Student: The target's only tryptophan sits in a loop near the end of its chain, close to a pair of prolines. The protein is a bacterial MIP18 family-like domain-containing protein, and the binder is a nanobody.

Target sequence: MADIEKIKQSLKEVIDPEIGMNVVDLNMIKDIEITNDVVKVKMVLTVPGCPLAAFLKEEVKRKTEEVSEGKKVTVEMLDEKWVPPNF

Starting nanobody: QVQLVESGGGLVQAGGSLRLSCAASGYTDSIRIVGWFRQAPGKEREGVAAMILRYEYPLYADSVKGRFTISRDKGKNTVYLQMDSLKPEDTATYYCAAYSAVNLHKLGLQWGQGTQVTVSS

A model of the two together, with the target as the first chain:
């Protein structure tokens, strides 16, 4: 299994507070890039201006770090509109 | 188990209006999002509008924004799609879909049977 699959599995424990479902099943995780020393996770929010956005970003970072074998993790919030899965 | 029944489709002239209904029954408390999708012959199914039910927060595809309005009647467990200024390219089978939380780690998706919308020139 690629490291991306471990990261996705870990991120299933991160719950979006607006919908009450994990961020992976909600298609909020748009890309995972792994380089020599860095993991970058790109994501969107379900609702613009969510007051818990910073907390959610930090939870995504923390859960990614747990399975990234000491690599630095960054989380980039994309400026694109979220749509539900299969939309 | 959630069941969805769409209604309100039909034939309409370009520039006209239709209102679609999606009535939900069964374990409706598990529903988090209701979506409207459409599929024209020879094309892939695409999202049209959706609502995050907790806040009644609407989302629209760019192609319908400003013309279509999604709304909800909590008392009837029904979500509506008001379609105004209809164009021939809106012709499709329209499907209602419910995104249900089975648990925090599983999001289910159930579909209605679809209702035909035909917009003539």
């Amino acid at each position: 299994m690629a490291d991306i699959e471990k990261i996705k599995q870990s991120l299933k424990e991160v719950i979006d507070p607006e919908i009450g479902m994990n961020v992976v099943d909600l298609n909020m995780i748009k890309d995972i890039e792994i380089t020599n020393d860095v993991v970058k996770v790109k994501m969107v929010l379900t609702v613009p201006g969510c007051p818990l956005a910073a907390f959610l970003k930090e939870e995504v970072k923390r859960k990614t770090e747990e399975v990234s074998e000491g690599k630095k993790v960054t989380v980039e919030m994309l400026d694109e509109k979220w749509v539900p899965p299969n939309f | 188990q959630v069941q969805l029944v769409e209604s309100g489709g039909g034939l309409v002239q370009a520039g006209g209006s239709l209102r679609l209904s999606c009535a939900a029954s069964g374990y409706t408390d598990s529903i988090r999002i209701v979506g409207w999708f459409r599929q024209a012959p020879g094309k892939e199914r695409e999202g049209v509008a959706a609502m995050i039910l907790r806040y009644e927060y609407p989302l629209y595809a760019d192609s319908v924004k400003g013309r279509f309005t999604i709304s909800r009647d909590k008392g009837k467990n029904t979500v509506y799609l008001q379609m105004d200024s209809l164009k021939p390219e809106d012709t499709a089978t329209y499907y209602c879909a419910a995104y249900s939380a089975v648990n925090l780690h599983k999001l289910g998706l159930q579909w209605g049977q679809g209702t035909q919308v035909t917009v003539s020139s």

Where do they meet?

Tutor: At that tryptophan, Trp82, the tail after it, and nearby target loops around Ile19 and Val47. Numbering runs sequentially along each chain, without an antibody scheme. All structures and outcomes here are model predictions, untested by experiment. Each variant is compared with the parent, the best design so far.

Student: Can I order Leu59 to Gln with Tyr99 to Ile without worrying about losing binding?

Tutor: No, predicted binding drops sharply. In the parent, CDR2's Leu59 rests on target Trp82, while CDR3's Tyr99 lies against target Pro84 and Pro85 and hydrogen-bonds to the Pro85 backbone. The variant has no reliable placement, and either mutation could be responsible.

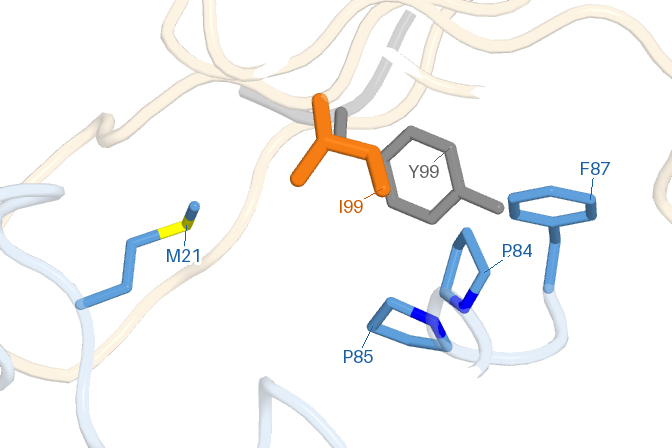
Tyr99 to Ile near target Pro84 and Pro85, with the old side chain gray, the new one orange and target residues blue. Only one of the repeated predictions is pictured each time, with dashes for its possible hydrogen bonds; only those that persist from model to model count as bonds in the text.

Student: Does the Ile33 to Val variant bind more tightly than the parent?

Tutor: No, it is predicted to bind far less tightly. Ile33, in CDR1, nestles against target Ile19, Trp82 and Pro84. Valine, one carbon shorter, only grazes them, probably leaving this hydrophobic cluster underfilled.

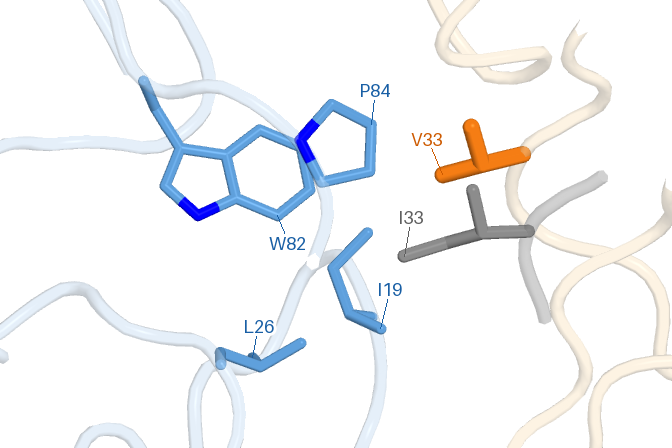
Ile33 to Val among target Ile19, Trp82 and Pro84.

Student: Does Ile52 to Phe with Arg54 to Lys, both in CDR2, make the binder stick better?

Tutor: No, modelled binding gets much worse. Phenylalanine keeps isoleucine's contacts with target Ile19 and Trp82 and adds Thr46 and Val47. Lysine trades arginine's hydrogen bond to the target Pro17 backbone for a salt bridge with Glu18. But binder Ala50, Leu59 and Tyr60 lose contacts with target Pro84, Trp82 and Lys81, respectively. The ring may push the tail away, though the two mutations cannot be separated.

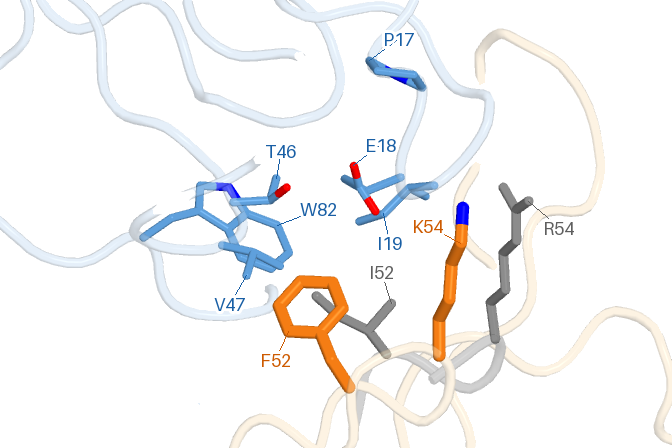
Ile52 to Phe and Arg54 to Lys near target Glu18, Ile19 and Trp82.

Student: Which direction does binding move with Leu109 to Ile?

Tutor: Upward, in the prediction, so this becomes the parent. The CDR3 leucine leans on target Asn86, whereas isoleucine hardly reaches it. The contacts do not explain the gain.

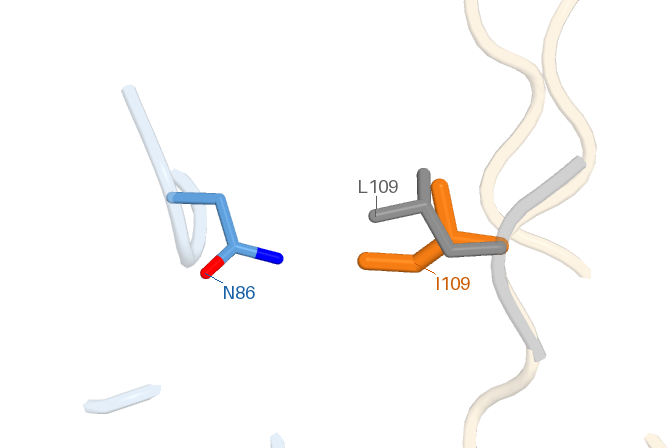
Leu109 to Ile beside target Asn86.

Student: If Tyr55 to Ile were the only difference from the parent, would binding remain the same?

Tutor: No, it is expected to increase, and this mutation is kept too. Both side chains sit against target Glu18, but now the neighbouring binder Arg54 forms a salt bridge with that glutamate and a hydrogen bond to its backbone. That pairing may outweigh binder Ala50 losing touch with target Phe87.

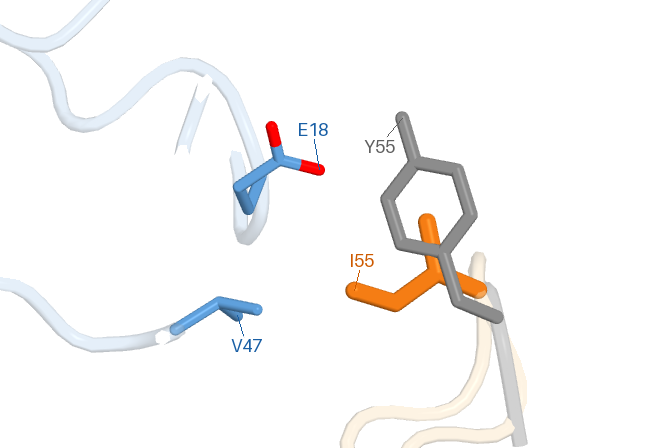
Tyr55 to Ile near target Glu18 and Val47.

Student: Does Tyr99 to Ile, by itself, give better affinity than this parent has?

Tutor: No, far poorer predicted affinity, with no dependable docking arrangement. Aromatic rings stack well on prolines, and isoleucine offers neither a ring for target Pro84 and Pro85 nor a hydroxyl for the backbone. This mutation could account for the earlier pair's result without any help from Gln59.

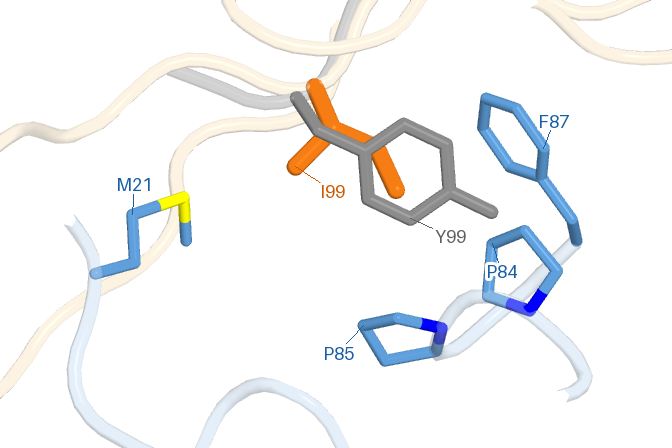
Tyr99 to Ile alongside target Met21, Pro84 and Pro85.

Student: Could I order Tyr99 to Lys and expect to keep binding?

Tutor: No, a steep fall is predicted, and the complex is again uncertain. Lysine can donate hydrogen bonds, but a flexible, charged chain presumably substitutes poorly for a flat ring on the target's prolines.

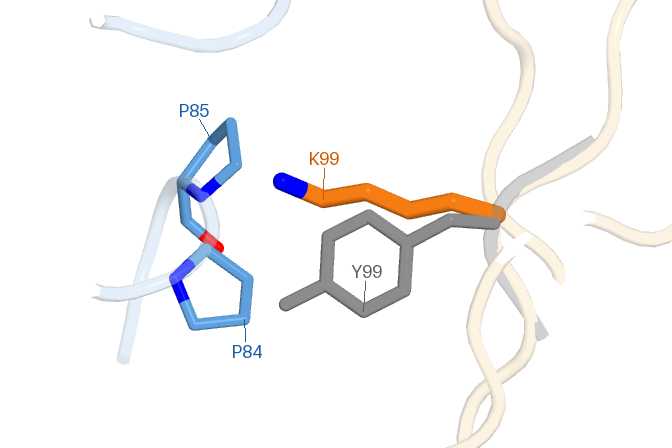
Tyr99 to Lys, laid onto the parent's pose, by target Pro84 and Pro85.

Student: Does the variant with Arg32 to Val and Tyr99 to Glu bind more tightly?

Tutor: No, much less tightly, by prediction. The parent's Arg32, in CDR1, lies along target Ile19 and hydrogen-bonds to its backbone, which valine's side chain cannot do. Glutamate replaces the proline-facing ring with a charge. No trustworthy pose emerges, and the loss cannot be divided between them.

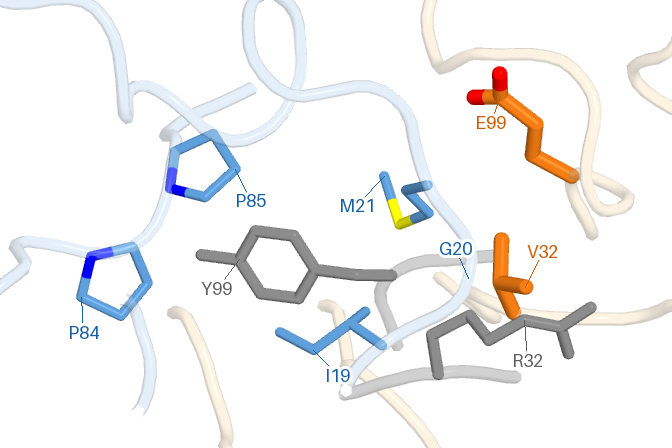
Arg32 to Val and Tyr99 to Glu near target Ile19, Pro84 and Pro85.

Student: Do His105 to Gly and Leu107 to Met, together in CDR3, help the binder stick?

Tutor: Yes, modelled binding improves, and both enter the parent. Histidine only brushes the target, whereas glycine's backbone hydrogen-bonds to the backbone and side chain of target Asn22, apparently taking over from binder Leu104. Methionine keeps leucine's packing on target Met21 and Asp25 and its backbone bond to Asp25, and also reaches Pro85. Binder Arg32 and Ala101 close onto Met21, while Ile55 leaves target Glu18. The loop seems better seated, but the credit belongs to the pair.

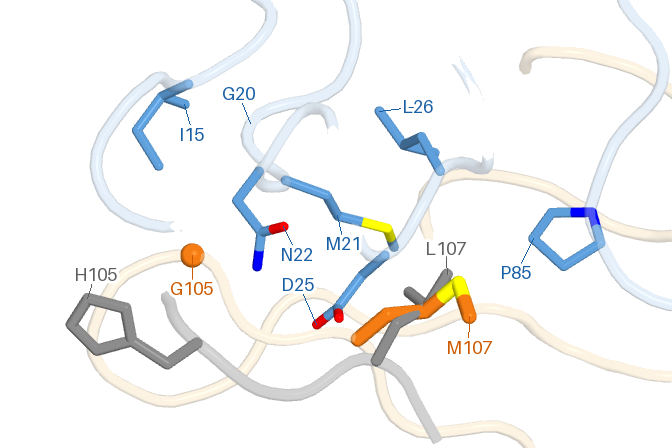
His105 to Gly and Leu107 to Met near target Met21, Asn22, Asp25 and Pro85.

Student: Which way does binding go with Gly105 to Asn plus Met107 to Tyr?

Tutor: Steeply downward, as computed. Asparagine gives up glycine's bonds to target Asn22 and merely skims Lys12 and Asp25. Tyrosine still touches target Met21 and Asp25, but loses the Pro85 contact and the backbone bond to Asp25. Either replacement might unseat the loop.

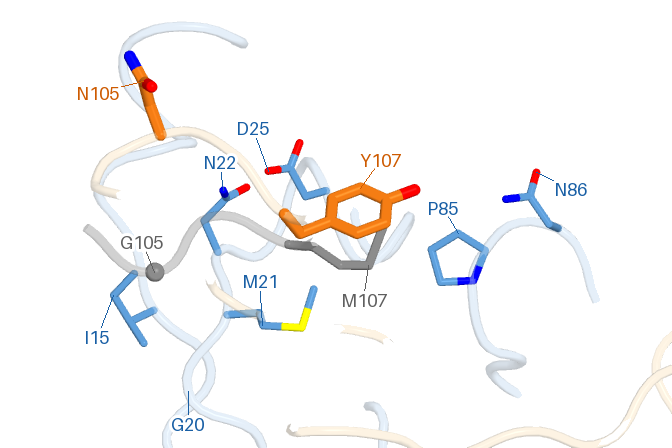
Gly105 to Asn and Met107 to Tyr near target Met21, Asn22 and Asp25.

Student: With Gly105 to Pro as the only difference, would binding stay the same?

Tutor: No, it is predicted to decrease. Proline packs against target Ile15 and Asn22 and retains a bond to the Asn22 side chain, but the backbone-to-backbone bond disappears. Proline has no amide hydrogen to donate, which may cost more than its packing returns.

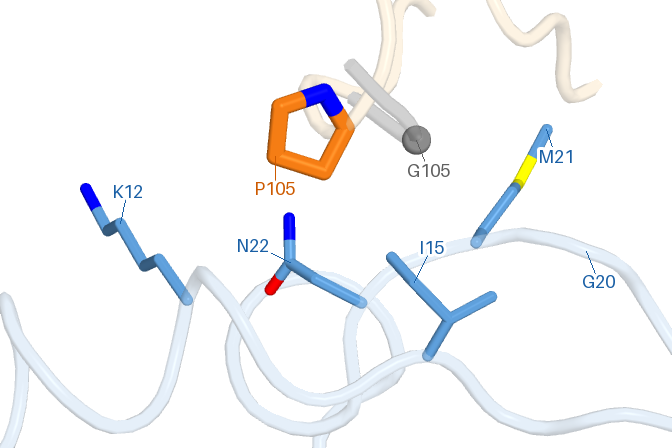
Gly105 to Pro beside target Ile15 and Asn22.

Student: Does Ile33 to Tyr give better affinity?

Tutor: No, the expected affinity is much poorer. Tyrosine touches target Pro84 instead of Ile19 and Trp82. Binder Tyr99 also stops packing on both prolines, though it gains a hydrogen bond to target Asn86. Since valine also does badly, this space appears sensitive to size in both directions.

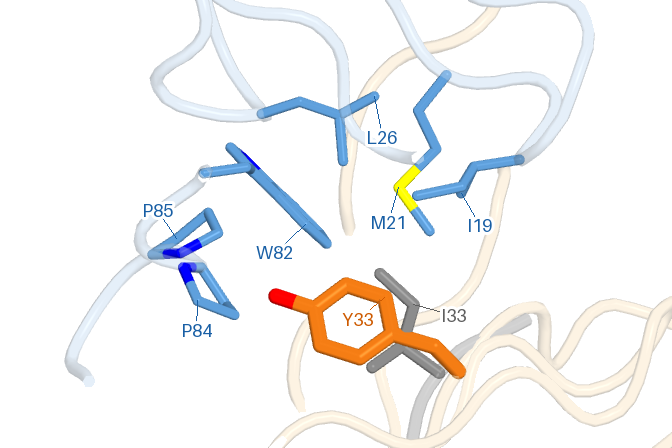
Ile33 to Tyr among target Ile19, Trp82, Pro84 and Pro85.

Student: Can I order Ile55 to Phe without risking binding?

Tutor: Yes, predicted binding holds steady, and the parent stays. Isoleucine now rests on target Val47, and phenylalanine covers both Val47 and Glu18. Other contacts shift, with binder Met107 reaching target Leu26 and binder Ile33 leaving target Ile19. Position 55 seems to accept either hydrophobic shape.

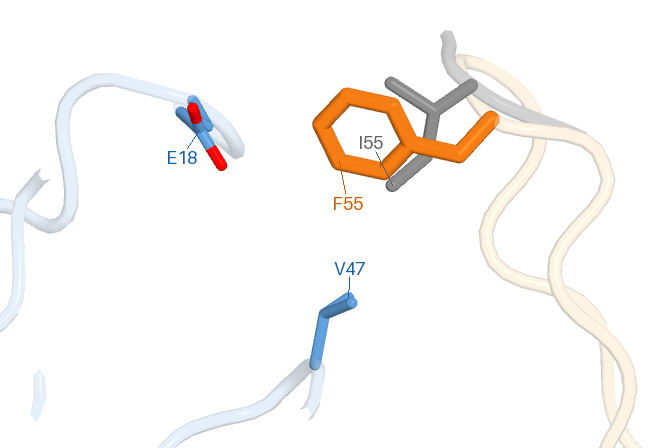
Ile55 to Phe beside target Glu18 and Val47.

Student: Does the Lys106 to Gly variant bind more tightly?

Tutor: No, about as tightly in the model, so lysine remains. Either residue makes only glancing contact with target Met21, Asn22 and Asp25, suggesting that this CDR3 side chain contributes little.

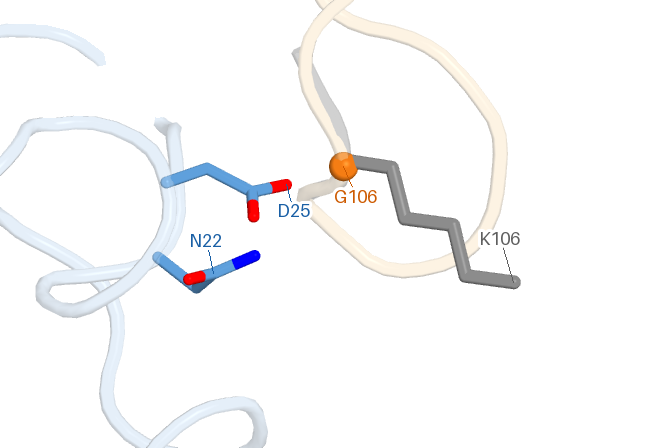
Lys106 to Gly near target Asn22 and Asp25.

Student: Does combining Ile55 to Arg with Tyr99 to Arg make the binder stick better?

Tutor: No, predicted binding is far worse, and the nanobody finds no convincing position. Charges replace the side chains that cover target Val47 and the prolines. Given the other replacements at 99, losing tyrosine could suffice, so this says little about Arg55.

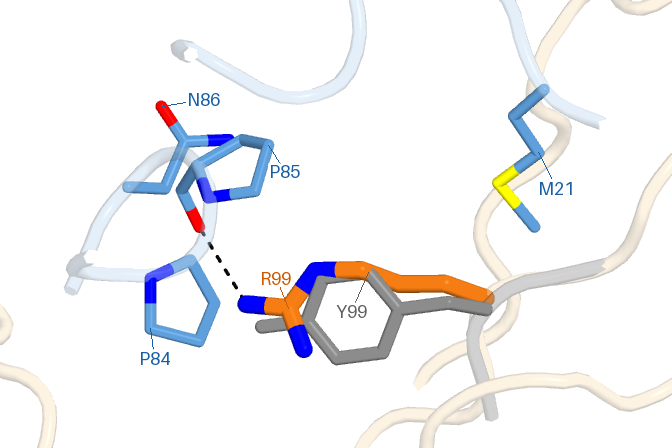
Tyr99 to Arg near target Pro84, Pro85 and Asn86.

Student: Where does binding move with Arg32 to Asn and Gly105 to Ala?

Tutor: Far downward, according to the prediction. Asparagine preserves the bond to the target Ile19 backbone and the contact with Met21, but no longer packs on Ile19. Alanine touches target Lys12 and loses glycine's bonds to Asn22. Binder Arg54 also loses its salt bridge to target Glu18. Neither mutation can be singled out.

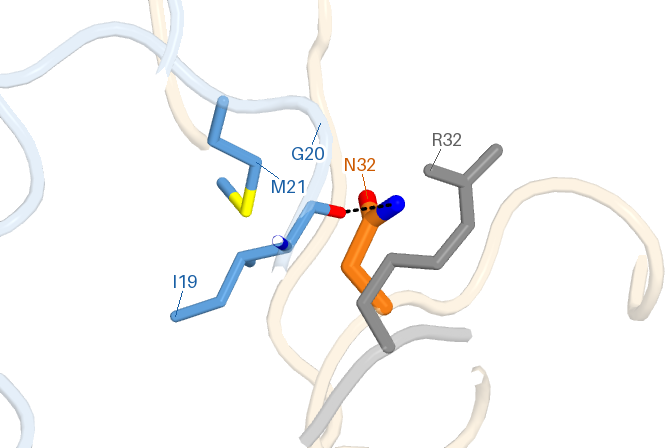
Arg32 to Asn beside target Ile19, Gly20 and Met21.

Student: If only Ile33 to Asp were changed, would binding remain the same?

Tutor: No, it is expected to decrease greatly, with no credible bound arrangement. Isoleucine sits against target Ile19 and Trp82, and burying a carboxylate among those nonpolar groups would probably be costly.

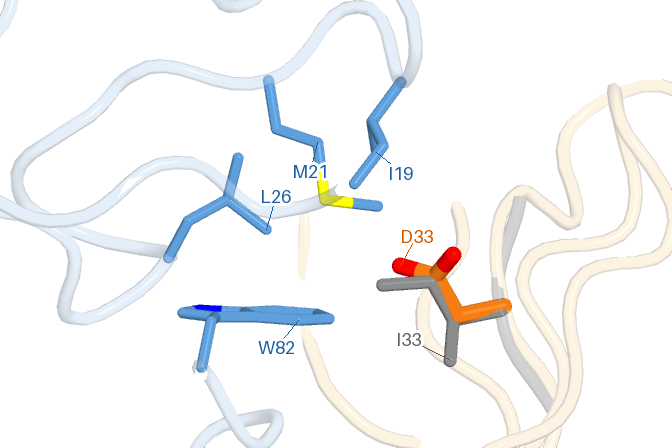
Ile33 to Asp, laid onto the parent's pose, near target Ile19 and Trp82.

Student: Does Tyr57 to Trp give better affinity than the parent has?

Tutor: No, about equal predicted affinity, so tyrosine stays. Both rings lie on target Val47 and Pro48 from CDR2, and the larger one finds no new partner.

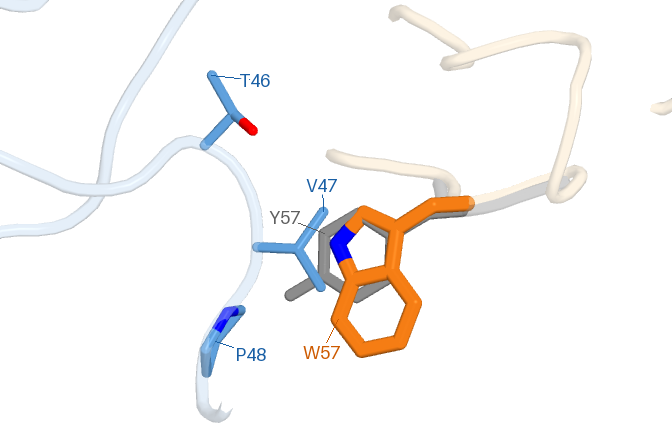
Tyr57 to Trp against target Val47 and Pro48.

Student: Which design comes out best overall?

Tutor: The one carrying Tyr55 to Ile, His105 to Gly, Leu107 to Met and Leu109 to Ile. It is predicted to bind far better than the starting nanobody, with a confidently modelled interface.

Final sequence: QVQLVESGGGLVQAGGSLRLSCAASGYTDSIRIVGWFRQAPGKEREGVAAMILRIEYPLYADSVKGRFTISRDKGKNTVYLQMDSLKPEDTATYYCAAYSAVNLGKMGIQWGQGTQVTVSS

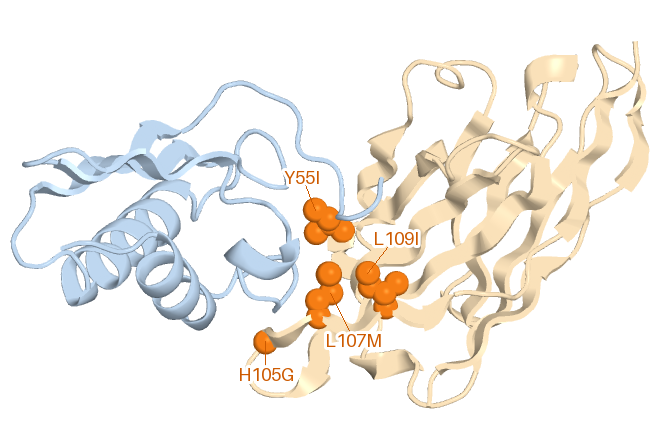
The whole final complex, with the target pale blue, the binder pale orange and side chains that differ from the start as orange spheres.

Student: So what does this target want from a binder?

Tutor: The predictions favor a closely fitted hydrophobic centre. Target Ile19 and Trp82 take isoleucines at binder positions 33 and 52, with Leu59 also on the tryptophan. Target Pro84 and Pro85 take Tyr99, which supplies both a ring and a hydrogen bond.

Around that centre, they favor Arg32 along target Ile19, Arg54 paired with target Glu18, and Gly105 together with Met107, whose backbones bond to target Asn22 and Asp25 while the methionine spans Met21 and Pro85. Near target Val47 there is more freedom, with isoleucine or phenylalanine at 55 and tyrosine or tryptophan at 57. Position 106 tolerates losing its side chain, and isoleucine is preferred to leucine at 109 for unclear reasons.

They argue against shrinking, enlarging or charging position 33, replacing Tyr99 with an aliphatic or charged residue, and putting proline at 105. Extra contacts are a poor bargain when they come with the loss of this core packing or the backbone pairing with target Asn22.